User: What surface does this nanobody cover on its target, the bacterial small ribosomal subunit protein bS20?

Target: MANTKSAEKRARAARHARQRNVSVKSSFRTLTKRFDELLDQDPAQAERMLPSVLSALDQAAGRGVIHANTAARRKSRLAARLRARLAEGTTENGGS

Starting nanobody: EVQLVESGGGLVQAGGSLRLFCAASGFTVSDYSMAWLRQAPGKRREWVALILLGGDTDYADSVKDRFTISRDNAKNTVSLQMNSLKPEDTAIYFCARIRAFAIDLWGQGTQVTVSS

Co-folded model of the target and the binder:
Amino acid sequence: MANTKSAEKRARAARHARQRNVSVKSSFRTLTKRFDELLDQDPAQAERMLPSVLSALDQAAGRGVIHANTAARRKSRLAARLRARLAEGTTENGGS
Amino acid sequence: EVQLVESGGGLVQAGGSLRLFCAASGFTVSDYSMAWLRQAPGKRREWVALILLGGDTDYADSVKDRFTISRDNAKNTVSLQMNSLKPEDTAIYFCARIRAFAIDLWGQGTQVTVSS
């Protein structure tokens, strides 16, 4: 806990920021885990969830909860995963 | 009835630019992830550009920084701006709608030919 008024104010602000950061990290982790589960079980529902997952990553990066590079890598991984599923659907067996 | 109709293809010199359009009927383009794919003679169809639900975009490495996919909700179209075109970009270009992470609707394609 803070020992001086100025230090107490800074400690209080840091606790609030840390609490918000933990909540934001937990929220997008929950969304991405749910998305991964749904992608195999119910792709239509996973698709509906996709904007929320991407928005959560953007919000976490915008608030500084994660680095912008972390958000970009996770978006890139999601996009690569979607591309793999799309390539499976667009690949012609005779296209040797 | 749902349709995708591509337009804007043609002949262009290497280094030139071309803009393709994909007009959607019977559904709203902003409700779906959308893609452009292409097929060159004797080659497999390959994806080119993807615009996800929410607006994020992704591109094949071969076209990155040269092509831009976008949506125009007022016109209910998806477009592909192609800059710095190369002969290797010569192909039939297809617009596609994505549903449940699969393509469920194709356009007929528009030919792009890049001369050296």

Expert: It covers a mostly helical face, where hydrophobic side chains such as the target's Leu54, Leu82 and Leu86 lie among the charged Glu47, Lys75 and Arg83. All structures and outcomes here are predicted, not measured in an assay. Numbering runs sequentially along each chain, without an antibody scheme. Each step mutates the nanobody's parent sequence, the best design so far, and is compared with it.

User: What does Phe101Val in CDR3 do to binding?

Expert: Predicted binding weakens. Phe101 fills a patch including the target's Phe35, Leu39, Pro43 and Leu82, while the variant finds no reliable pose. In this sequence context, valine may bury too little surface.

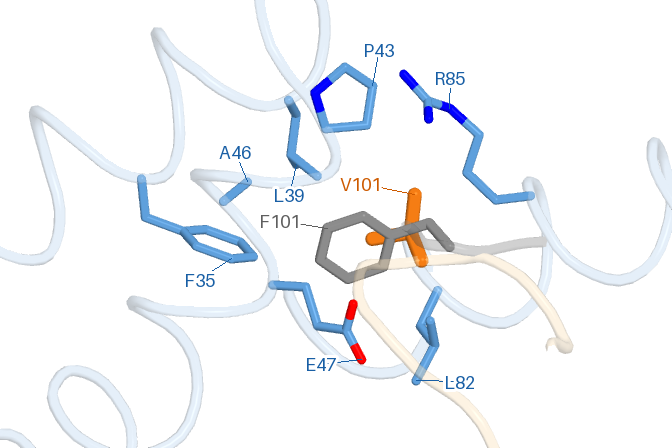
Phe101Val near the target's Phe35, Leu39 and Leu82, with the old side chain gray, the new one orange and target residues blue. Throughout, dashed lines are the polar contacts of just the one model drawn; the text follows the consensus of the predictions, so the two can differ.

User: Could Leu52Phe with Asp58Leu, in CDR2, weaken the interaction?

Expert: Unlikely; it should stay similar. Phe52 keeps the target's Leu50 and Leu82 but loses Leu54. Leu58 still meets the target's Ala79, but salt bridges to Arg83 and, from the binder's Asp56, to Lys75 disappear. Neither seems essential.

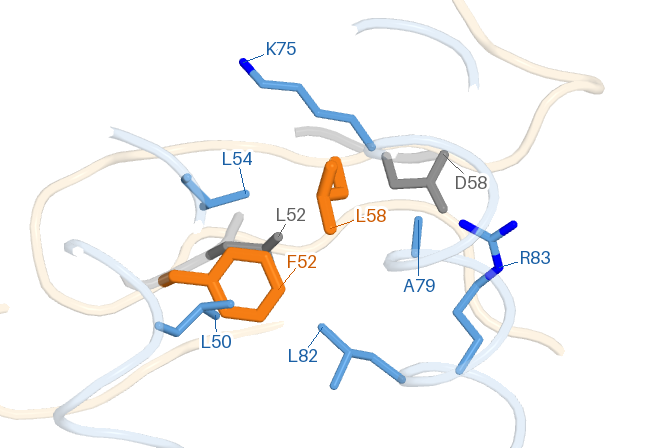
Leu52Phe and Asp58Leu near the target's Leu50, Leu82 and Arg83.

User: Do Ala100Gly and Ala102Arg, in CDR3, leave affinity intact?

Expert: Yes, predicted affinity holds. Glycine loses contact with the target's Pro43 and Ala44 but keeps the backbone hydrogen bond to Glu47, which needs no side chain. Arg102, like alanine, only grazes the target's Leu86.

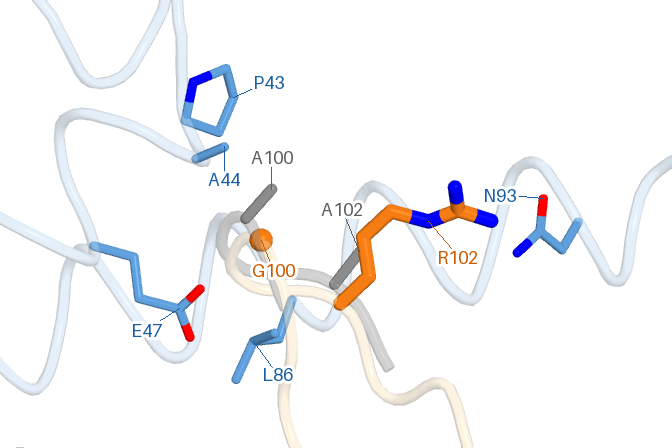
Ala100Gly and Ala102Arg near the target's Pro43, Glu47 and Leu86.

User: Is Gly54Pro with Phe101Ile better, worse or equivalent?

Expert: Worse in the model, with no dependable placement. Proline may strain CDR2 where glycine skims the target's Pro51, or isoleucine may fit the Phe101 patch poorly.

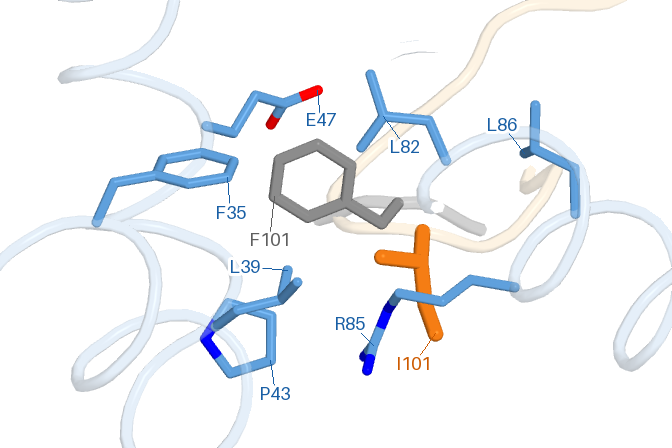
Phe101Ile laid onto the parent's pose, near the target's Phe35, Leu39 and Leu82.

User: How do Phe101Ser and Ile103Leu affect the favourability of binding?

Expert: It is predicted to fall, and the pose becomes uncertain. Small, polar serine probably suits the hydrophobic patch badly, though altering Ile103, which rests on the target's Thr90, may contribute.

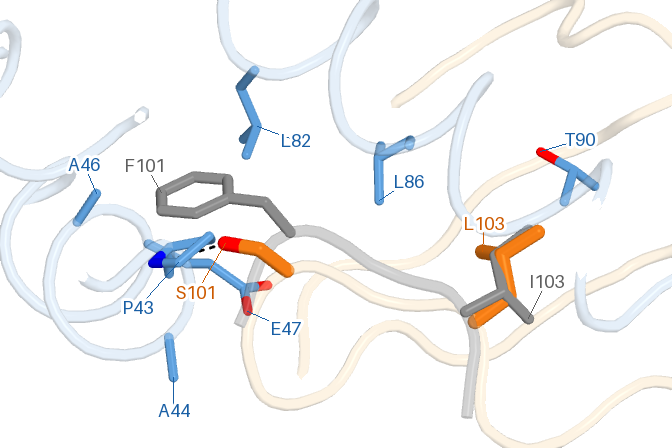
Phe101Ser and Ile103Leu near the target's Pro43, Leu82 and Thr90.

User: Which way does binding move with Leu52Asp and Leu53Arg?

Expert: Downward, by prediction, with no settled pose. Together these leucines cover the target's Glu47, Leu50, Pro51, Leu54 and Leu82. Burying charges on that mostly nonpolar surface is probably costly.

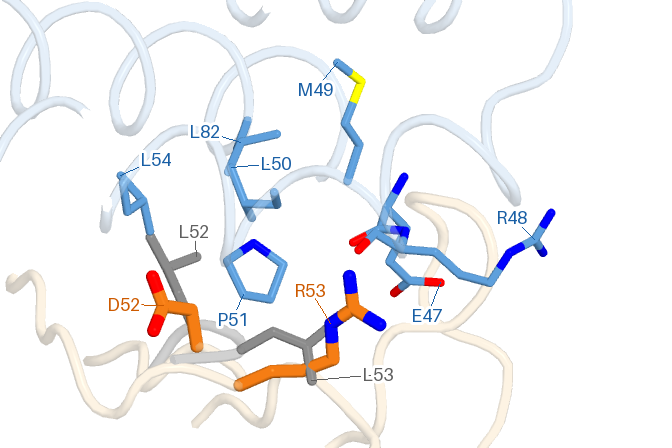
Leu52Asp and Leu53Arg laid onto the parent's pose, near the target's Leu50, Pro51 and Leu54.

User: What follows from Ala100Phe with Phe101Met?

Expert: Modelled binding is about unchanged. Phe100 loses the target's Pro43 but retains Ala44 and the backbone bond to Glu47. Long, flexible methionine keeps the old ring's partners except Arg85, suggesting that aromaticity is dispensable.

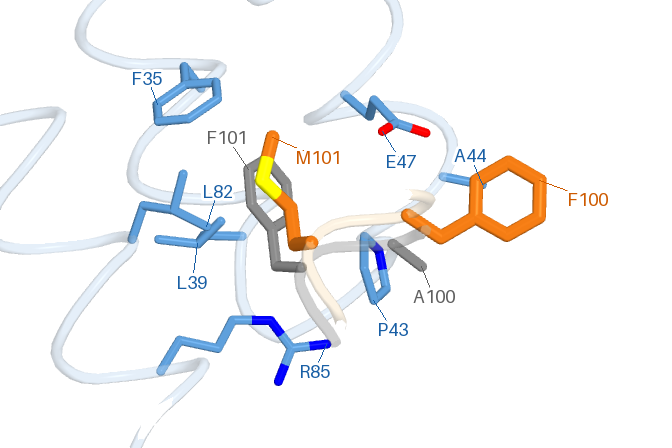
Ala100Phe and Phe101Met near the target's Leu39, Ala44 and Glu47.

User: Could Ile98Gln, in CDR3, weaken the interaction?

Expert: Yes, it likely does. Ile98 lies against the target's Leu86, whereas the variant cannot be placed confidently. A polar amide is probably a poor substitute for that compact hydrophobic contact.

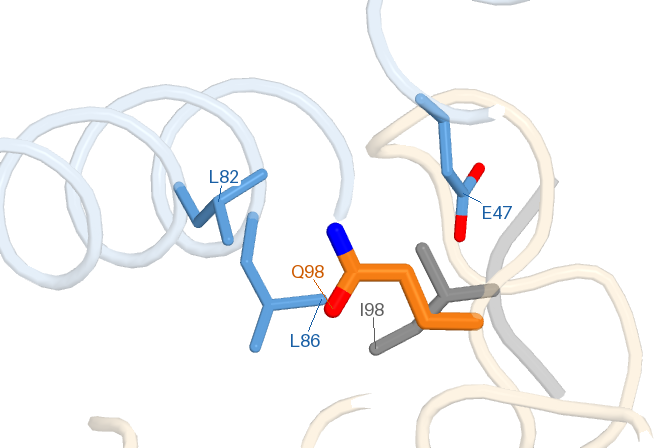
Ile98Gln near the target's Leu82 and Leu86.

User: Does affinity stay the same with Leu50Gln and Ala102Arg?

Expert: No, predicted affinity rises, and this becomes the parent sequence. In CDR2, Gln50 trades leucine's packing against the target's Leu86 for light contact with Ala79, Arg83 and Leu86. Arg102 brushes the target's Leu86 and Gly89. These faint contacts explain little, and neither mutation is tested alone.

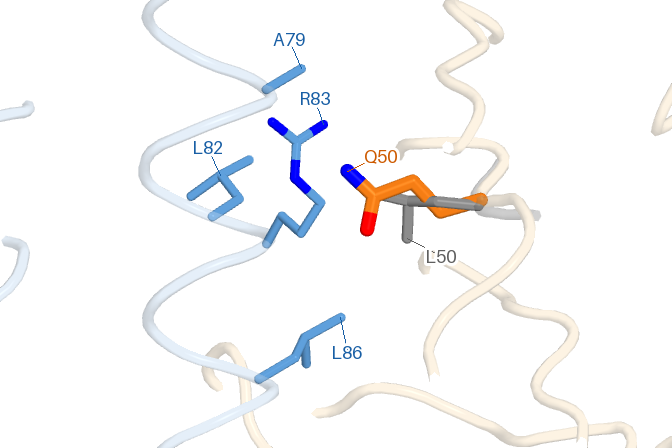
Leu50Gln near the target's Ala79, Arg83 and Leu86.

User: How does Gly54Leu with Ile98Phe compare?

Expert: It is predicted to be far worse, without a credible pose. Replacing glycine near the target's Pro51 may restrict the loop, and a ring may fit less well than isoleucine beside Leu86. Either could be responsible.

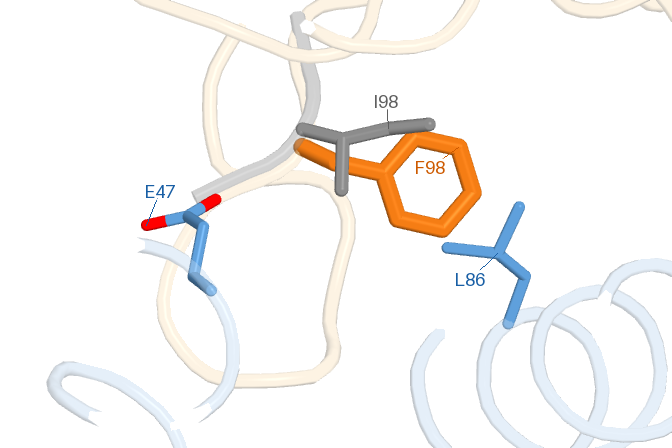
Ile98Phe laid onto the parent's pose, near the target's Glu47 and Leu86.

User: How does Phe101Gln affect the favourability of binding?

Expert: It goes down in the model, and no clear pose emerges. Glutamine approaches methionine in length, so its polarity may be what clashes with the target's Phe35, Leu39 and Leu82.

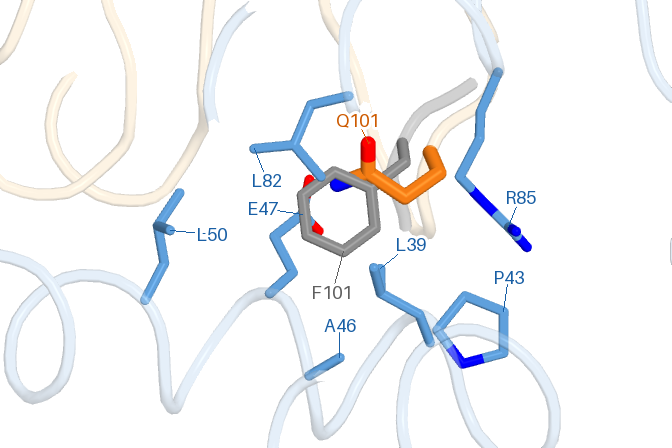
Phe101Gln near the target's Leu39, Pro43 and Leu82.

User: Which way does Asp56Leu, in CDR2, move binding?

Expert: Upward, by prediction, and it joins the parent sequence. Aspartate forms a salt bridge with the target's Lys75 but sits near the target's like-charged Asp58. Leucine keeps contact with the target's Leu54 and Lys75 and adds Ala79. Nonpolar packing and relief of repulsion plausibly outweigh the lost bridge.

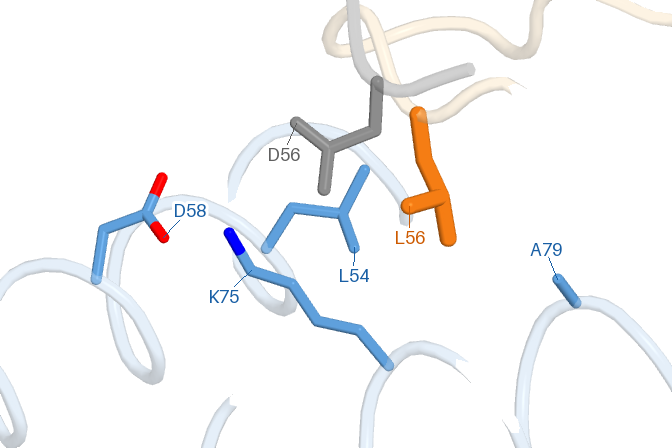
Asp56Leu near the target's Leu54, Asp58, Lys75 and Ala79.

User: What consequence does Ile98Tyr have?

Expert: Predicted binding weakens. Tyrosine still meets the target's Leu86, and the binder's Leu53 even gains the target's Leu50, so contacts do not explain the decline. Isoleucine's compact shape may simply fit better.

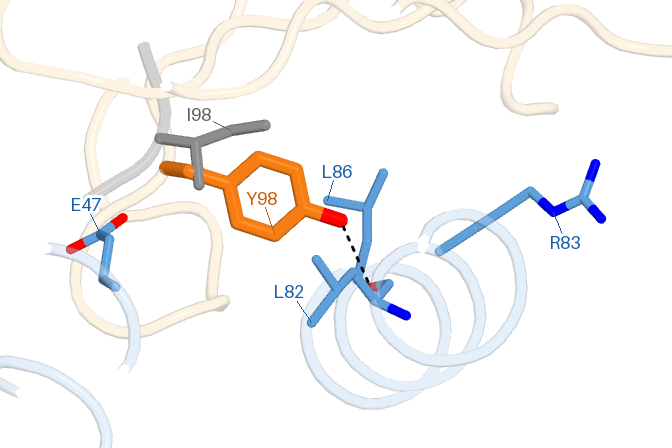
Ile98Tyr near the target's Leu82, Arg83 and Leu86.

User: Could Tyr59Gln, in CDR2, weaken the interaction?

Expert: Unlikely; it should stay similar. Tyrosine only skims the target's Arg83, and glutamine makes no lasting contact, so this side chain seems peripheral.

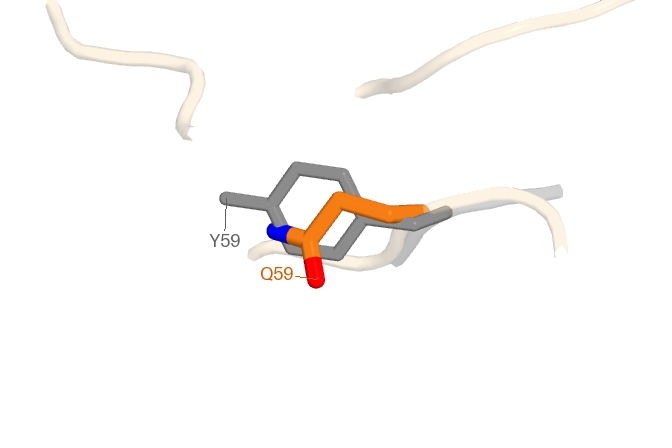
Tyr59Gln, with no target residue close enough to be drawn.

User: Do Gly55Asn and Leu56Phe leave affinity intact?

Expert: Yes, according to the model. Asn55 loses glycine's faint contact with the target's Leu54, while Phe56 covers the same Leu54, Lys75 and Ala79 as leucine. The ring apparently fits without adding much.

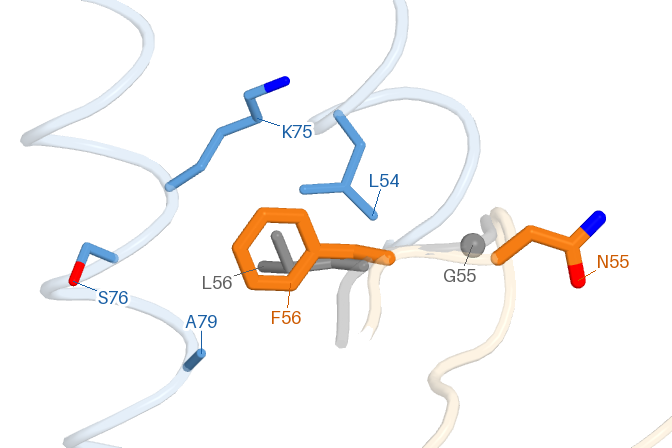
Gly55Asn and Leu56Phe near the target's Leu54, Lys75 and Ala79.

User: Is Arg99Tyr with Phe101Val better, worse or equivalent?

Expert: Better, by prediction, and both enter the parent sequence. Arg99 hardly reaches the target's Glu47, whereas Tyr99 rests on Ala44. Val101 gives up the target's Phe35, Leu39 and Ala46, but gains Arg85, Leu86 and a backbone hydrogen bond to Glu47. Valine fares worse in the starting sequence, so its effect seems to depend on Tyr99, the earlier mutations, or both.

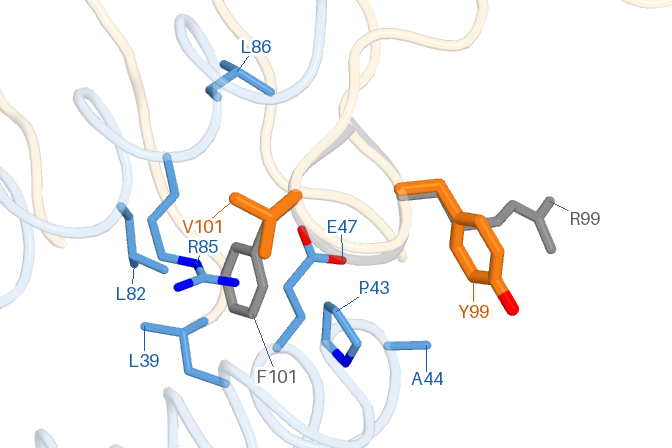
Arg99Tyr and Phe101Val near the target's Ala44, Glu47 and Leu86.

User: How do Arg102Tyr and Ile103Phe affect the favourability of binding?

Expert: It is predicted to drop. Both keep some contact with the target's Leu86, but Tyr102 loses Asn93. The binder's Ala100 also loses the target's Pro43, and Val101 its packing with Glu47, suggesting that the added rings shift CDR3.

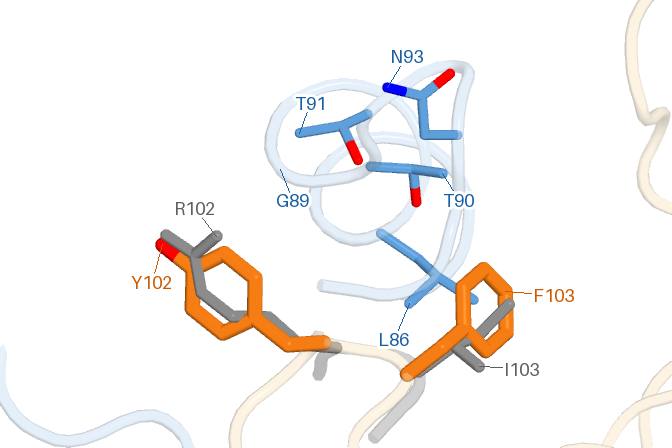
Arg102Tyr and Ile103Phe near the target's Leu86, Gly89 and Asn93.

User: Which way does binding move with Leu56Val and Ala100Arg?

Expert: Sharply downward in the model. Val56 keeps the target's Leu54 and Lys75 and adds Ala79. Arg100 retains the backbone bond to the target's Glu47 but loses Pro43, while Tyr99 loses the target's Ala44 and Val101 its Leu82. Arginine may unsettle CDR3, though valine's share is unknown.

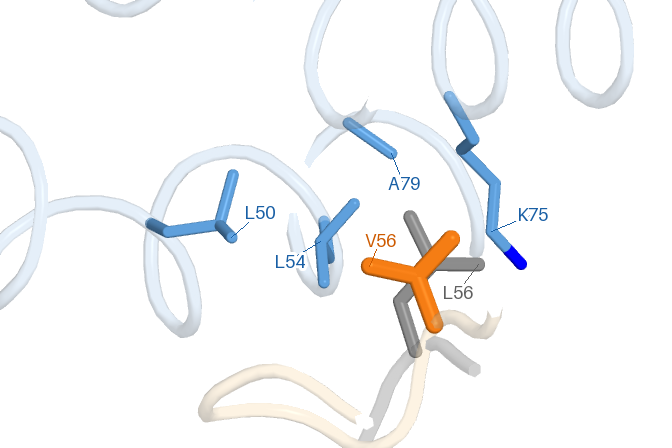
Leu56Val near the target's Leu54, Lys75 and Ala79.

User: Which design is best overall, and what does this target want?

Expert: The best carries Leu50Gln, Asp56Leu, Arg99Tyr, Phe101Val and Ala102Arg. It is predicted to bind far better than the start, with moderate confidence in the interface.

Final nanobody: EVQLVESGGGLVQAGGSLRLFCAASGFTVSDYSMAWLRQAPGKRREWVAQILLGGLTDYADSVKDRFTISRDNAKNTVSLQMNSLKPEDTAIYFCARIYAVRIDLWGQGTQVTVSS

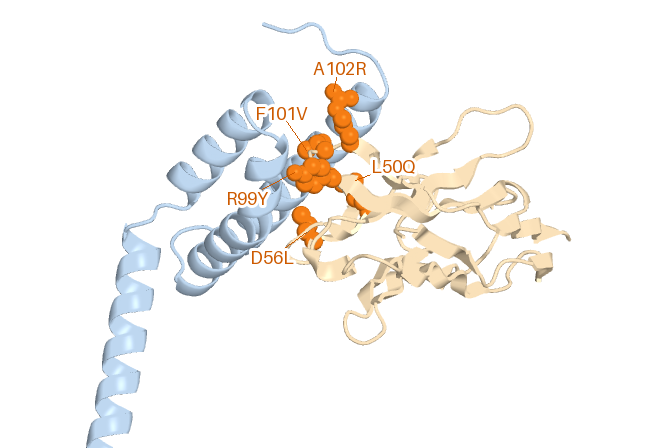
The final complex, with the target pale blue, the binder pale orange and side chains that differ from the start as orange spheres.

The predictions favor hydrophobic coverage by two loops. In CDR2, Leu52 and Leu53 cover the target's Leu82, Leu50 and Pro51, and position 56 prefers leucine, or perhaps phenylalanine, to aspartate. Polar contacts accompany them in the final model, where Gln50 hydrogen-bonds to the backbone of the target's Ala79 and the binder's Asp58 pairs with Arg83.

In CDR3, the predictions favor Ile98 and Ile103 against the target's Leu86, with backbone hydrogen bonds from positions 100 and 101 to Glu47. Position 101 suits a nonpolar side chain matched to its context: phenylalanine or methionine in the earlier designs, valine alongside Tyr99 in the final one.

They disfavor polar residues at 101 and glutamine or aromatic rings at 98. Charges at 52 and 53, rings at 102 and 103, replacing Gly54, and Val56 with Arg100 also look risky, although that evidence comes only from paired mutations.